# Side-chain requirements of a minibinder for a YolD-like protein

The starting design was a 79-residue minibinder that laid two helices, joined by a loop, against a YolD-like family protein from Bacillales. All structures and effects on binding described here were inferred by computation, not observed.

Target sequence: MTINPGDFSIAASQEFWMKGLLERLEVECRDMEYRGKPESTVAQCTAMMKDIYRSFQTGCRISMHTWDPFGAEELSGIVRIMNVKPLQIKLELNDGTFKWVWMANIVDTFT

Starting design: SSSSSSSSSSSEELLMAILVLLFVLSISMQEGIEELVRKLARKFGMSRSKARKLYRRLQREMQKIISKIADIIEEALDQ

Predicted complex (target, then binder):
């Protein structure tokens, strides 16, 4: 199957995705238990950001677990670049190679 | 060194607060994208390859949104 840019564009899927998606999301979200813990999430992100920024500023080592639906990793290295646009970091791994990591994929950090 | 120390109390704290807020937002949005793709893949029988392509496309669009929010915050702070 050939995927055209329009298949995932707003124009190509707008009516179909909008109607069915909104209705299904509303039903599914009502059935799911929402976790309203913004302070807990902020505290976790603050702790992780402090570890990341310290590695960036001082060159100290940082370890982290990353996750997305298609894979998980444990990475160790030094944060060499912190980007805001887009929100990602560049790690120098222990073997001297470099890897870009989406910050949203980071689950935890430890030193 | 001198740049970090010249603004370390106010500017660095503000930068950290903004980064943490963007980080929290990006995690929340990415959790939503993960859930959306999982539900779509299940509902419509999407192959794993197609689901991955959709996820990565949505992730890139999310990052564009996060970047625009960062721009809005910067403009607001310039006032």

On binder helix 1, Met16, Leu19, Val20, Phe23 and Val24 covered a largely hydrophobic target surface around Cys45, Met48, Met49 and Met103, while Gln30 hydrogen-bonded to the target's Ala104 backbone and Asn105. Helix 2 ran past the target's Phe70 and Trp102 to Lys85, which formed salt bridges with binder Asp71 and Glu74. Each mutant was compared with the parent, meaning the best design up to that point.

## The Lys85 and Phe70 regions

Placed in the parent, S67D seemed unfavorable to predicted binding. Like the serine, Asp67 lay against target Lys85, but it formed no salt bridge. The pose shifted, and hydrogen bonds to target Gln57 and the Leu87 backbone disappeared. With acidic partners already serving that lysine, another carboxylate may have had little to offer.

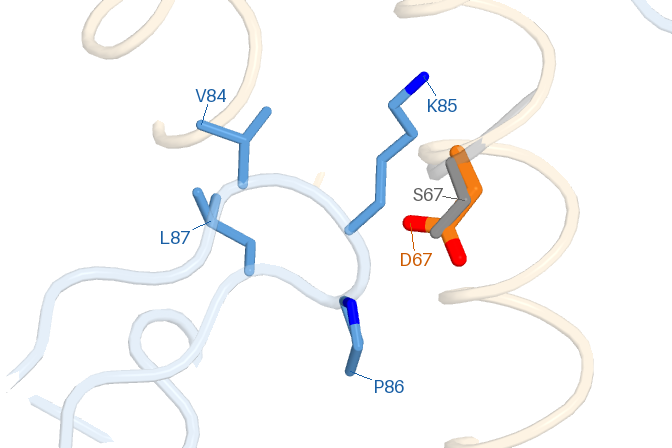
S67D beside target Lys85 and Pro86, with the old side chain gray, the new one orange and target residues blue. Here and below, any dashes link polar atoms that lie close in one sampled model; the text counts only contacts that most of the models share.

The mutant combining L22F, E35L and R52L had weaker computed binding than the parent. Phe22 only grazed target Leu87, Leu35 moved from target Met32 to Glu26 and Cys29, and Leu52 reached target Pro69 as well as Phe70. The binder shifted and lost contacts with target Gln57 and Lys50, a cost that could not be assigned to one edit.

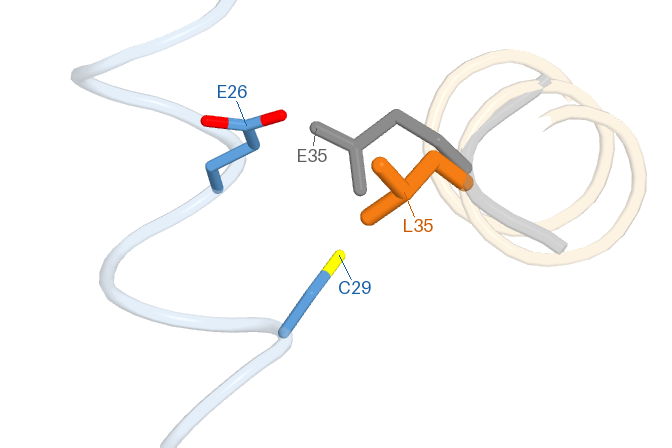
E35L with target Glu26 and Cys29.

## Helix 1, from the methionine patch to Pro69

Assessed together, F23R and L40P were predicted to underperform the parent. Arg23 hydrogen-bonded to the backbone of target Met103 and Ile106 but gave up the packing on Cys45, and the binder's nearby valines lost contacts too. Burying a charge among methionines was probably costly. Position 40 had no steady target contact before or after, although proline could have disturbed the helix.

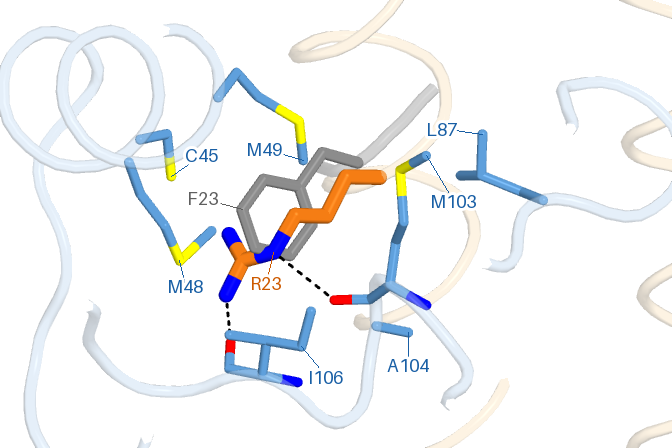
F23R among target Met48, Met49, Met103 and Ile106.

According to the structural model, I27Y, L36M and S67Y together decreased binding. Tyr27 exchanged the isoleucine's contact with target Ala104 for Pro38, Cys45 and Val107. Tyr67 stayed on target Lys85, and position 36 remained off the interface. The larger rings may have forced the accompanying change of pose, but the contacts alone did not explain the loss.

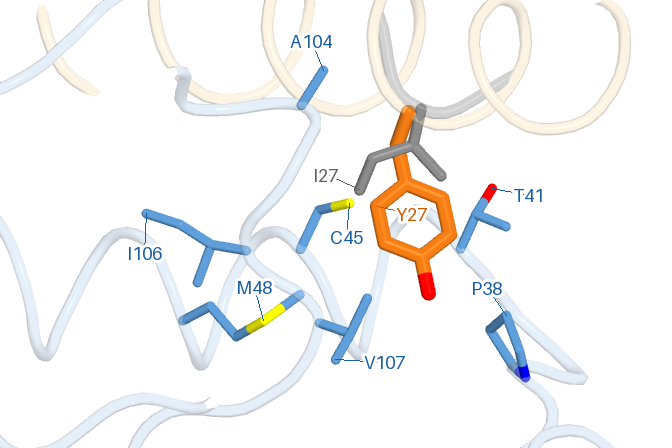
I27Y near target Pro38, Cys45, Ala104 and Val107.

Swapping in E34R gave a weaker predicted binder. Arg34 kept the contact with target Pro69 and added Trp67, yet the pose moved and binder Gln63 lost its hydrogen bond to the target's Leu87 backbone. A long, charged side chain apparently gained too little from these rings to compensate.

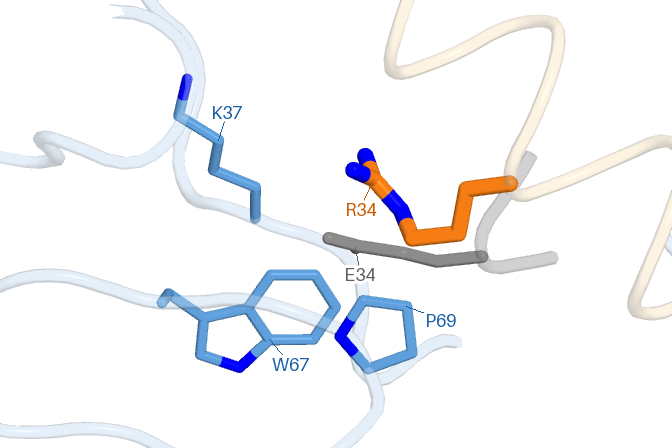
E34R with target Lys37, Trp67 and Pro69.

The combination of V20Q, F23M and Q30I appeared highly unfavorable to modelled binding. Gln20 hydrogen-bonded to target Thr46 but abandoned Cys45 and Met49, while Ile30 could not make the glutamine's hydrogen bonds to target Ala104 and Asn105. Met23 retained the phenylalanine's partners. The mismatched polarity at positions 20 and 30 was therefore the likelier cause.

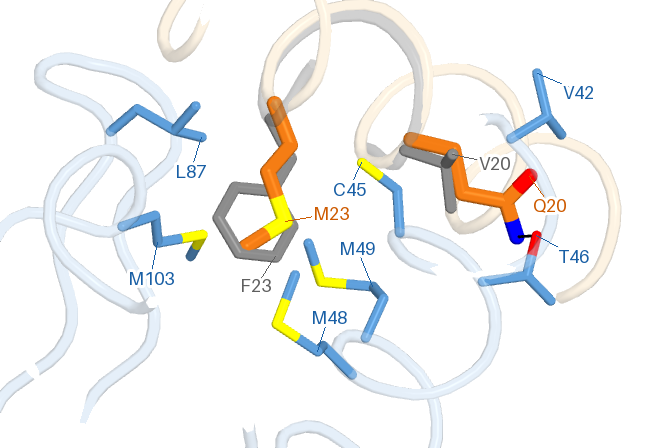
F23M and V20Q against target Cys45, Thr46, Met48, Met49 and Met103.

For the mutant carrying I27K, Q30K and E34I, computed binding was stronger than the parent's. Lys27 packed on target Cys45 and hydrogen-bonded to the Ile106 backbone. Lys30 preserved the bonds to target Ala104 and Asn105 and added one to the Trp67 backbone, while Ile34 covered Trp67 and Pro69. Lysine plausibly suited this region because its aliphatic stem can pack while its amine reaches backbone carbonyls. The contributions were not separated, and all three edits were carried forward.

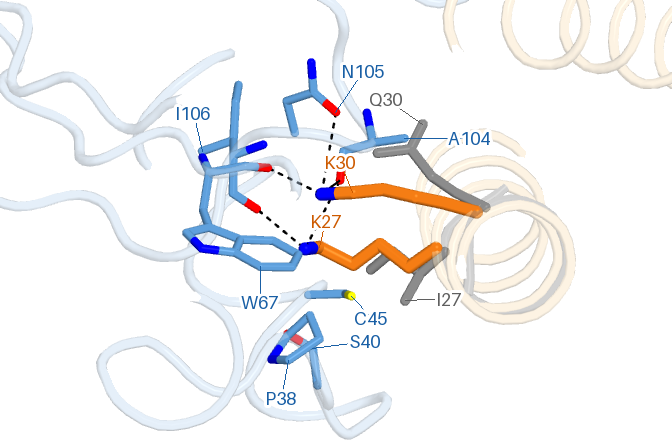
Q30K and I27K with target Cys45, Trp67, Ala104, Asn105 and Ile106.

Assessed alone, F23M was predicted to outperform this parent and was retained. Met23 touched the same target residues as the ring had (Cys45, Met48, Met49 and Met103), and binder Leu22 settled onto target Leu87. A flexible nonpolar chain may have fitted the pocket more closely. This also suggested that F23M had not caused the earlier loss, though the background differed.

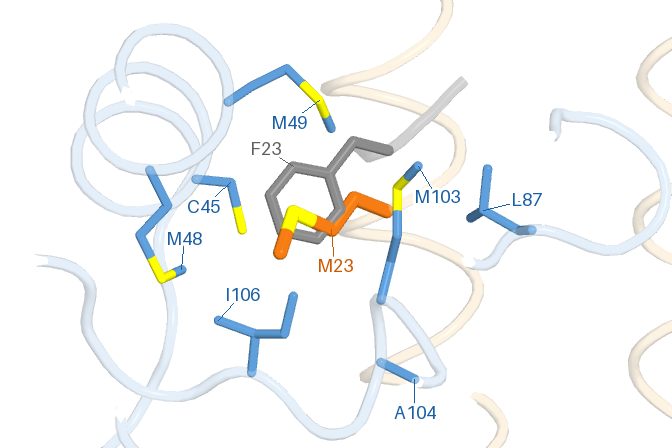
F23M among target Cys45, Met48, Met49, Leu87 and Met103.

## The Trp102 and Leu87 surface

The model indicated that M46L with Q59F increased binding, and both entered the parent. In the previous design, Gln59 had only brushed target Trp102 and Asn105, whereas Phe59 packed on Trp102 and Ala104. Loop position 46 made no steady target contact either way. Aromatic packing was thus the more plausible source of the gain, which came despite a shifted pose and lost contacts with target Asp68, Phe70 and Leu87.

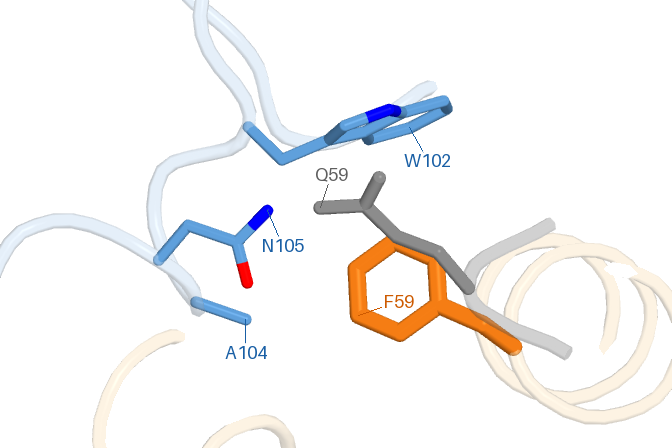
Q59F beside target Trp102, Ala104 and Asn105.

With L22R and S67Y swapped in, the mutant was expected to bind far more weakly. Arg22 still lay on target Leu87 and Tyr67 on Lys85, but binder Ile66 and Ala70 lost their hold on those same residues. Charge against a leucine, or extra bulk at position 67, may have pried helix 2 away.

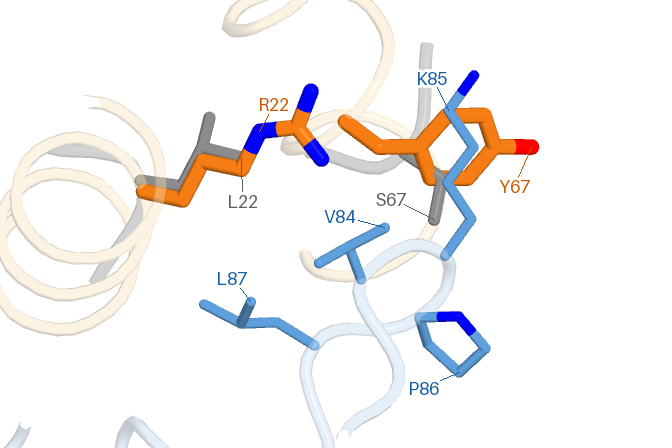
S67Y and L22R around target Lys85, Pro86 and Leu87.

## Helix 1 and the connecting loop

In the parent, V20I seemed inconsequential for predicted binding and was not kept. Although the pose adjusted, isoleucine packed on target Cys45, Thr46 and Met49 just as valine had. The site evidently tolerated an extra methylene without rewarding it.

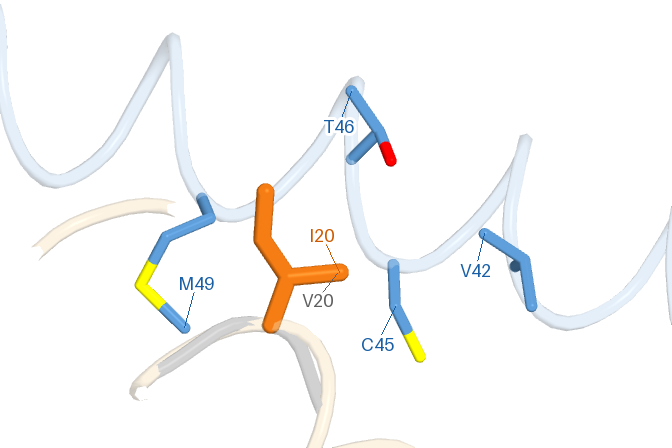
V20I against target Cys45, Thr46 and Met49.

The K43R and L46F mutant had computed binding on par with the parent, which was left unchanged. Arg43 only skimmed target Trp17, where the lysine had packed, and Phe46 found no steady partner. These loop side chains appeared to contribute little.

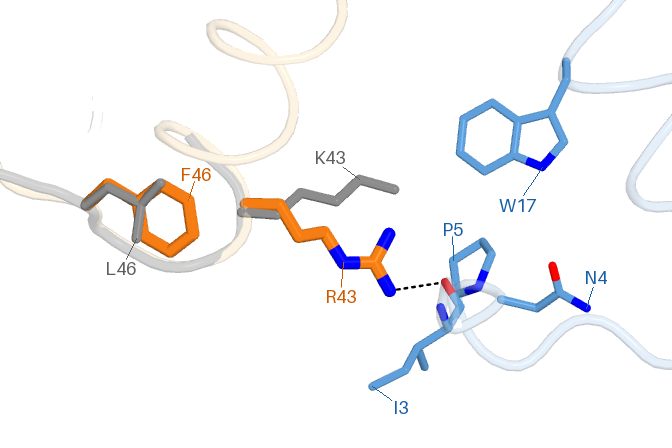
K43R and L46F near target Pro5 and Trp17.

When V20E, S26L and R42K were assessed jointly, the prediction fell far below the parent's. Glu20 hydrogen-bonded to target Thr46 but lost Cys45, echoing the glutamine tried there. Leu26 packed more fully than serine on target Leu87 and Ala104, yet binder Ile66 and Ala70 lost their contacts. Lys42 gave up the arginine's hold on target Trp17. A carboxylate in the hydrophobic patch was a likely liability, though not an isolated one.

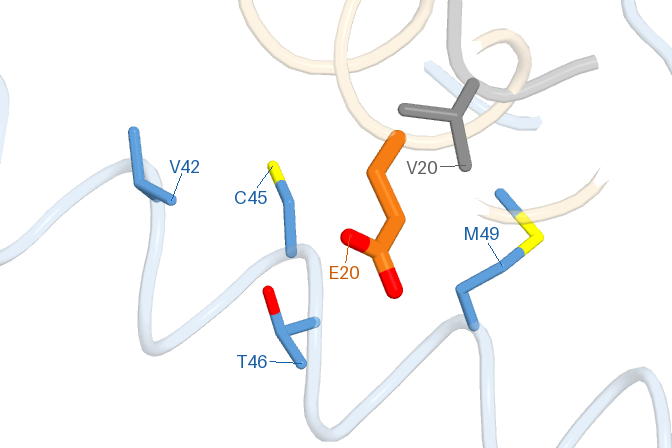
V20E with target Val42, Cys45, Thr46 and Met49.

According to the model, M23R, A70S and E74Q sharply decreased binding. Arg23 kept the methionine's partners and again bonded to the target backbone, but binder Val24 and Lys27 lost packing. Ser70 left target Lys85, and Gln74 forfeited the salt bridge to it. A buried charge and a loosened helix 2 probably both contributed.

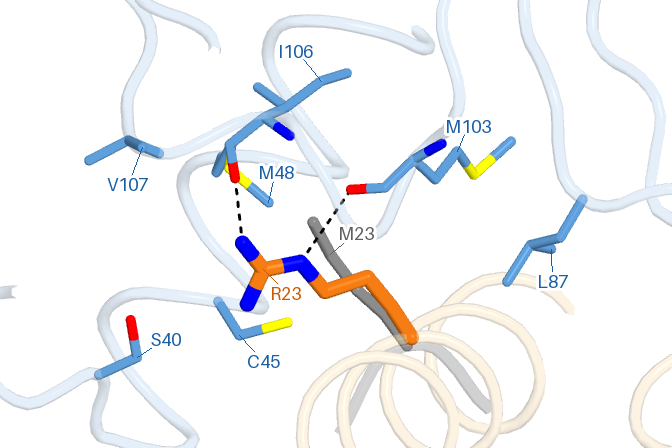
M23R among target Cys45, Met48, Met103 and Ile106.

Swapping in L15K and R38K left predicted binding about the same, and neither was adopted. These positions had no steady target contact before or after, consistent with their tolerance, although binder Glu12 stopped packing on target Tyr53.

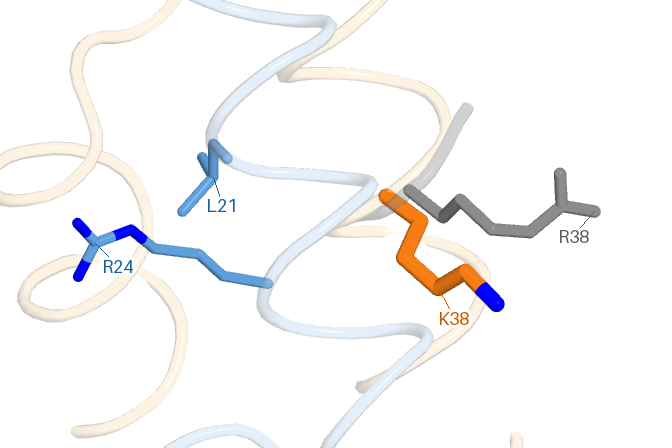
R38K with target Leu21 and Arg24.

F44L likewise seemed neutral for modelled binding and was set aside. The loop phenylalanine had only grazed target Ala11 and Trp17, so little was presumably lost when leucine made no steady contact.

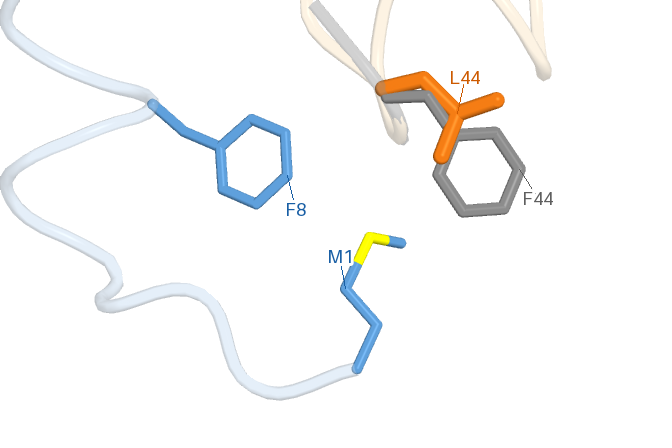
F44L with target Met1 and Phe8.

## The helix faces at Pro86 and Pro69

For the Q63V mutant, computed binding matched that of the parent, which again stood. Val63 kept the glutamine's contact with target Trp102 and added Pro86. The glutamine's backbone hydrogen bond had already been lost, which may explain why its amide was dispensable.

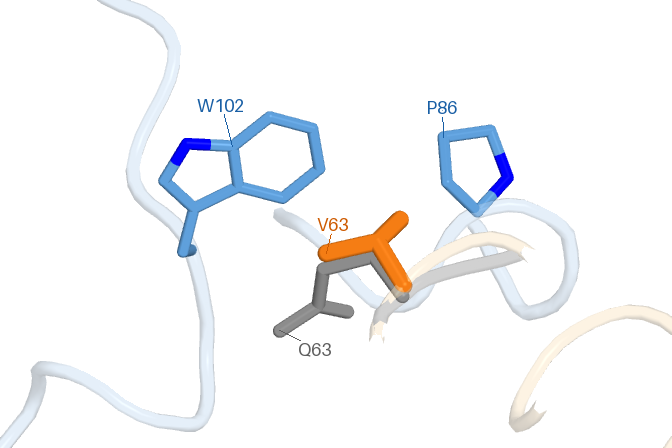
Q63V beside target Pro86 and Trp102.

Assessed as a pair, I34Q and A41F were predicted to underperform the parent. Gln34 still touched target Trp67 and Pro69, but an amide probably suited these rings less well than isoleucine. Phe41 lost the alanine's slight contact with target Trp17 and may have shared responsibility.

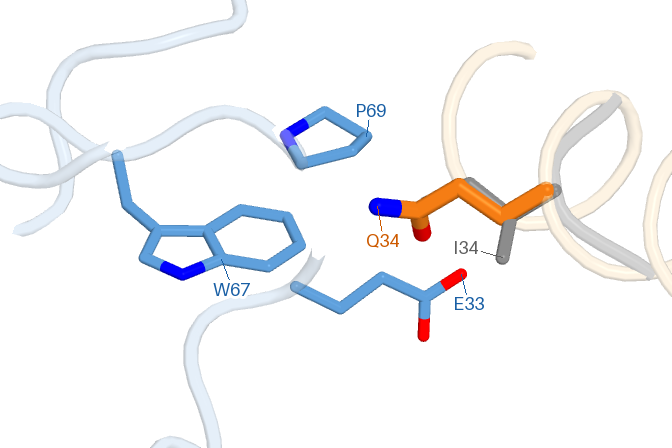
I34Q with target Glu33, Trp67 and Pro69.

## What the target asks of a binder

The best design carried F23M, I27K, Q30K, E34I, M46L and Q59F. It was predicted to bind far better than the starting design, with a confidently modelled interface.

Final design: SSSSSSSSSSSEELLMAILVLLMVLSKSMKEGIIELVRKLARKFGLSRSKARKLYRRLFREMQKIISKIADIIEEALDQ

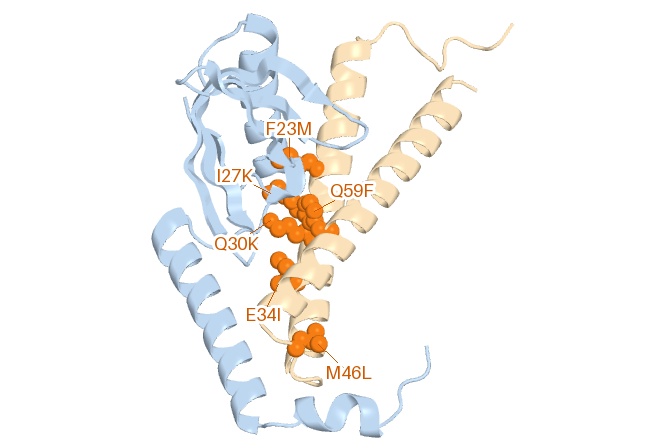
The final complex, with the target pale blue, the binder pale orange and the side chains that differ from the start as orange spheres.

The predictions favored a nonpolar face on helix 1, formed by binder positions 16, 19, 20, 23 and 24, over the target's Cys45 and methionines. Valine or isoleucine served at position 20, and methionine did best at 23. Beside this patch, they favored lysines at 27 and 30 to reach the target backbone, together with isoleucine at 34 on target Trp67 and Pro69. On helix 2, the preferred arrangement placed phenylalanine at 59 against target Trp102, small residues at 67 and 70, and acids at 71 and 74 around target Lys85. Binder positions 15, 38, 43, 44, 46 and 63 tolerated the substitutions tried.

The predictions argued against aspartate at 67 and arginine at 34. With less certainty, because these edits came in groups, they also disfavored polar residues at 20, arginine at 22 or 23, tyrosine at 67 and the removal of hydrogen-bond donors at 30. Mutants that gained hydrogen bonds by putting polar groups into the hydrophobic patch were consistently predicted to bind more weakly.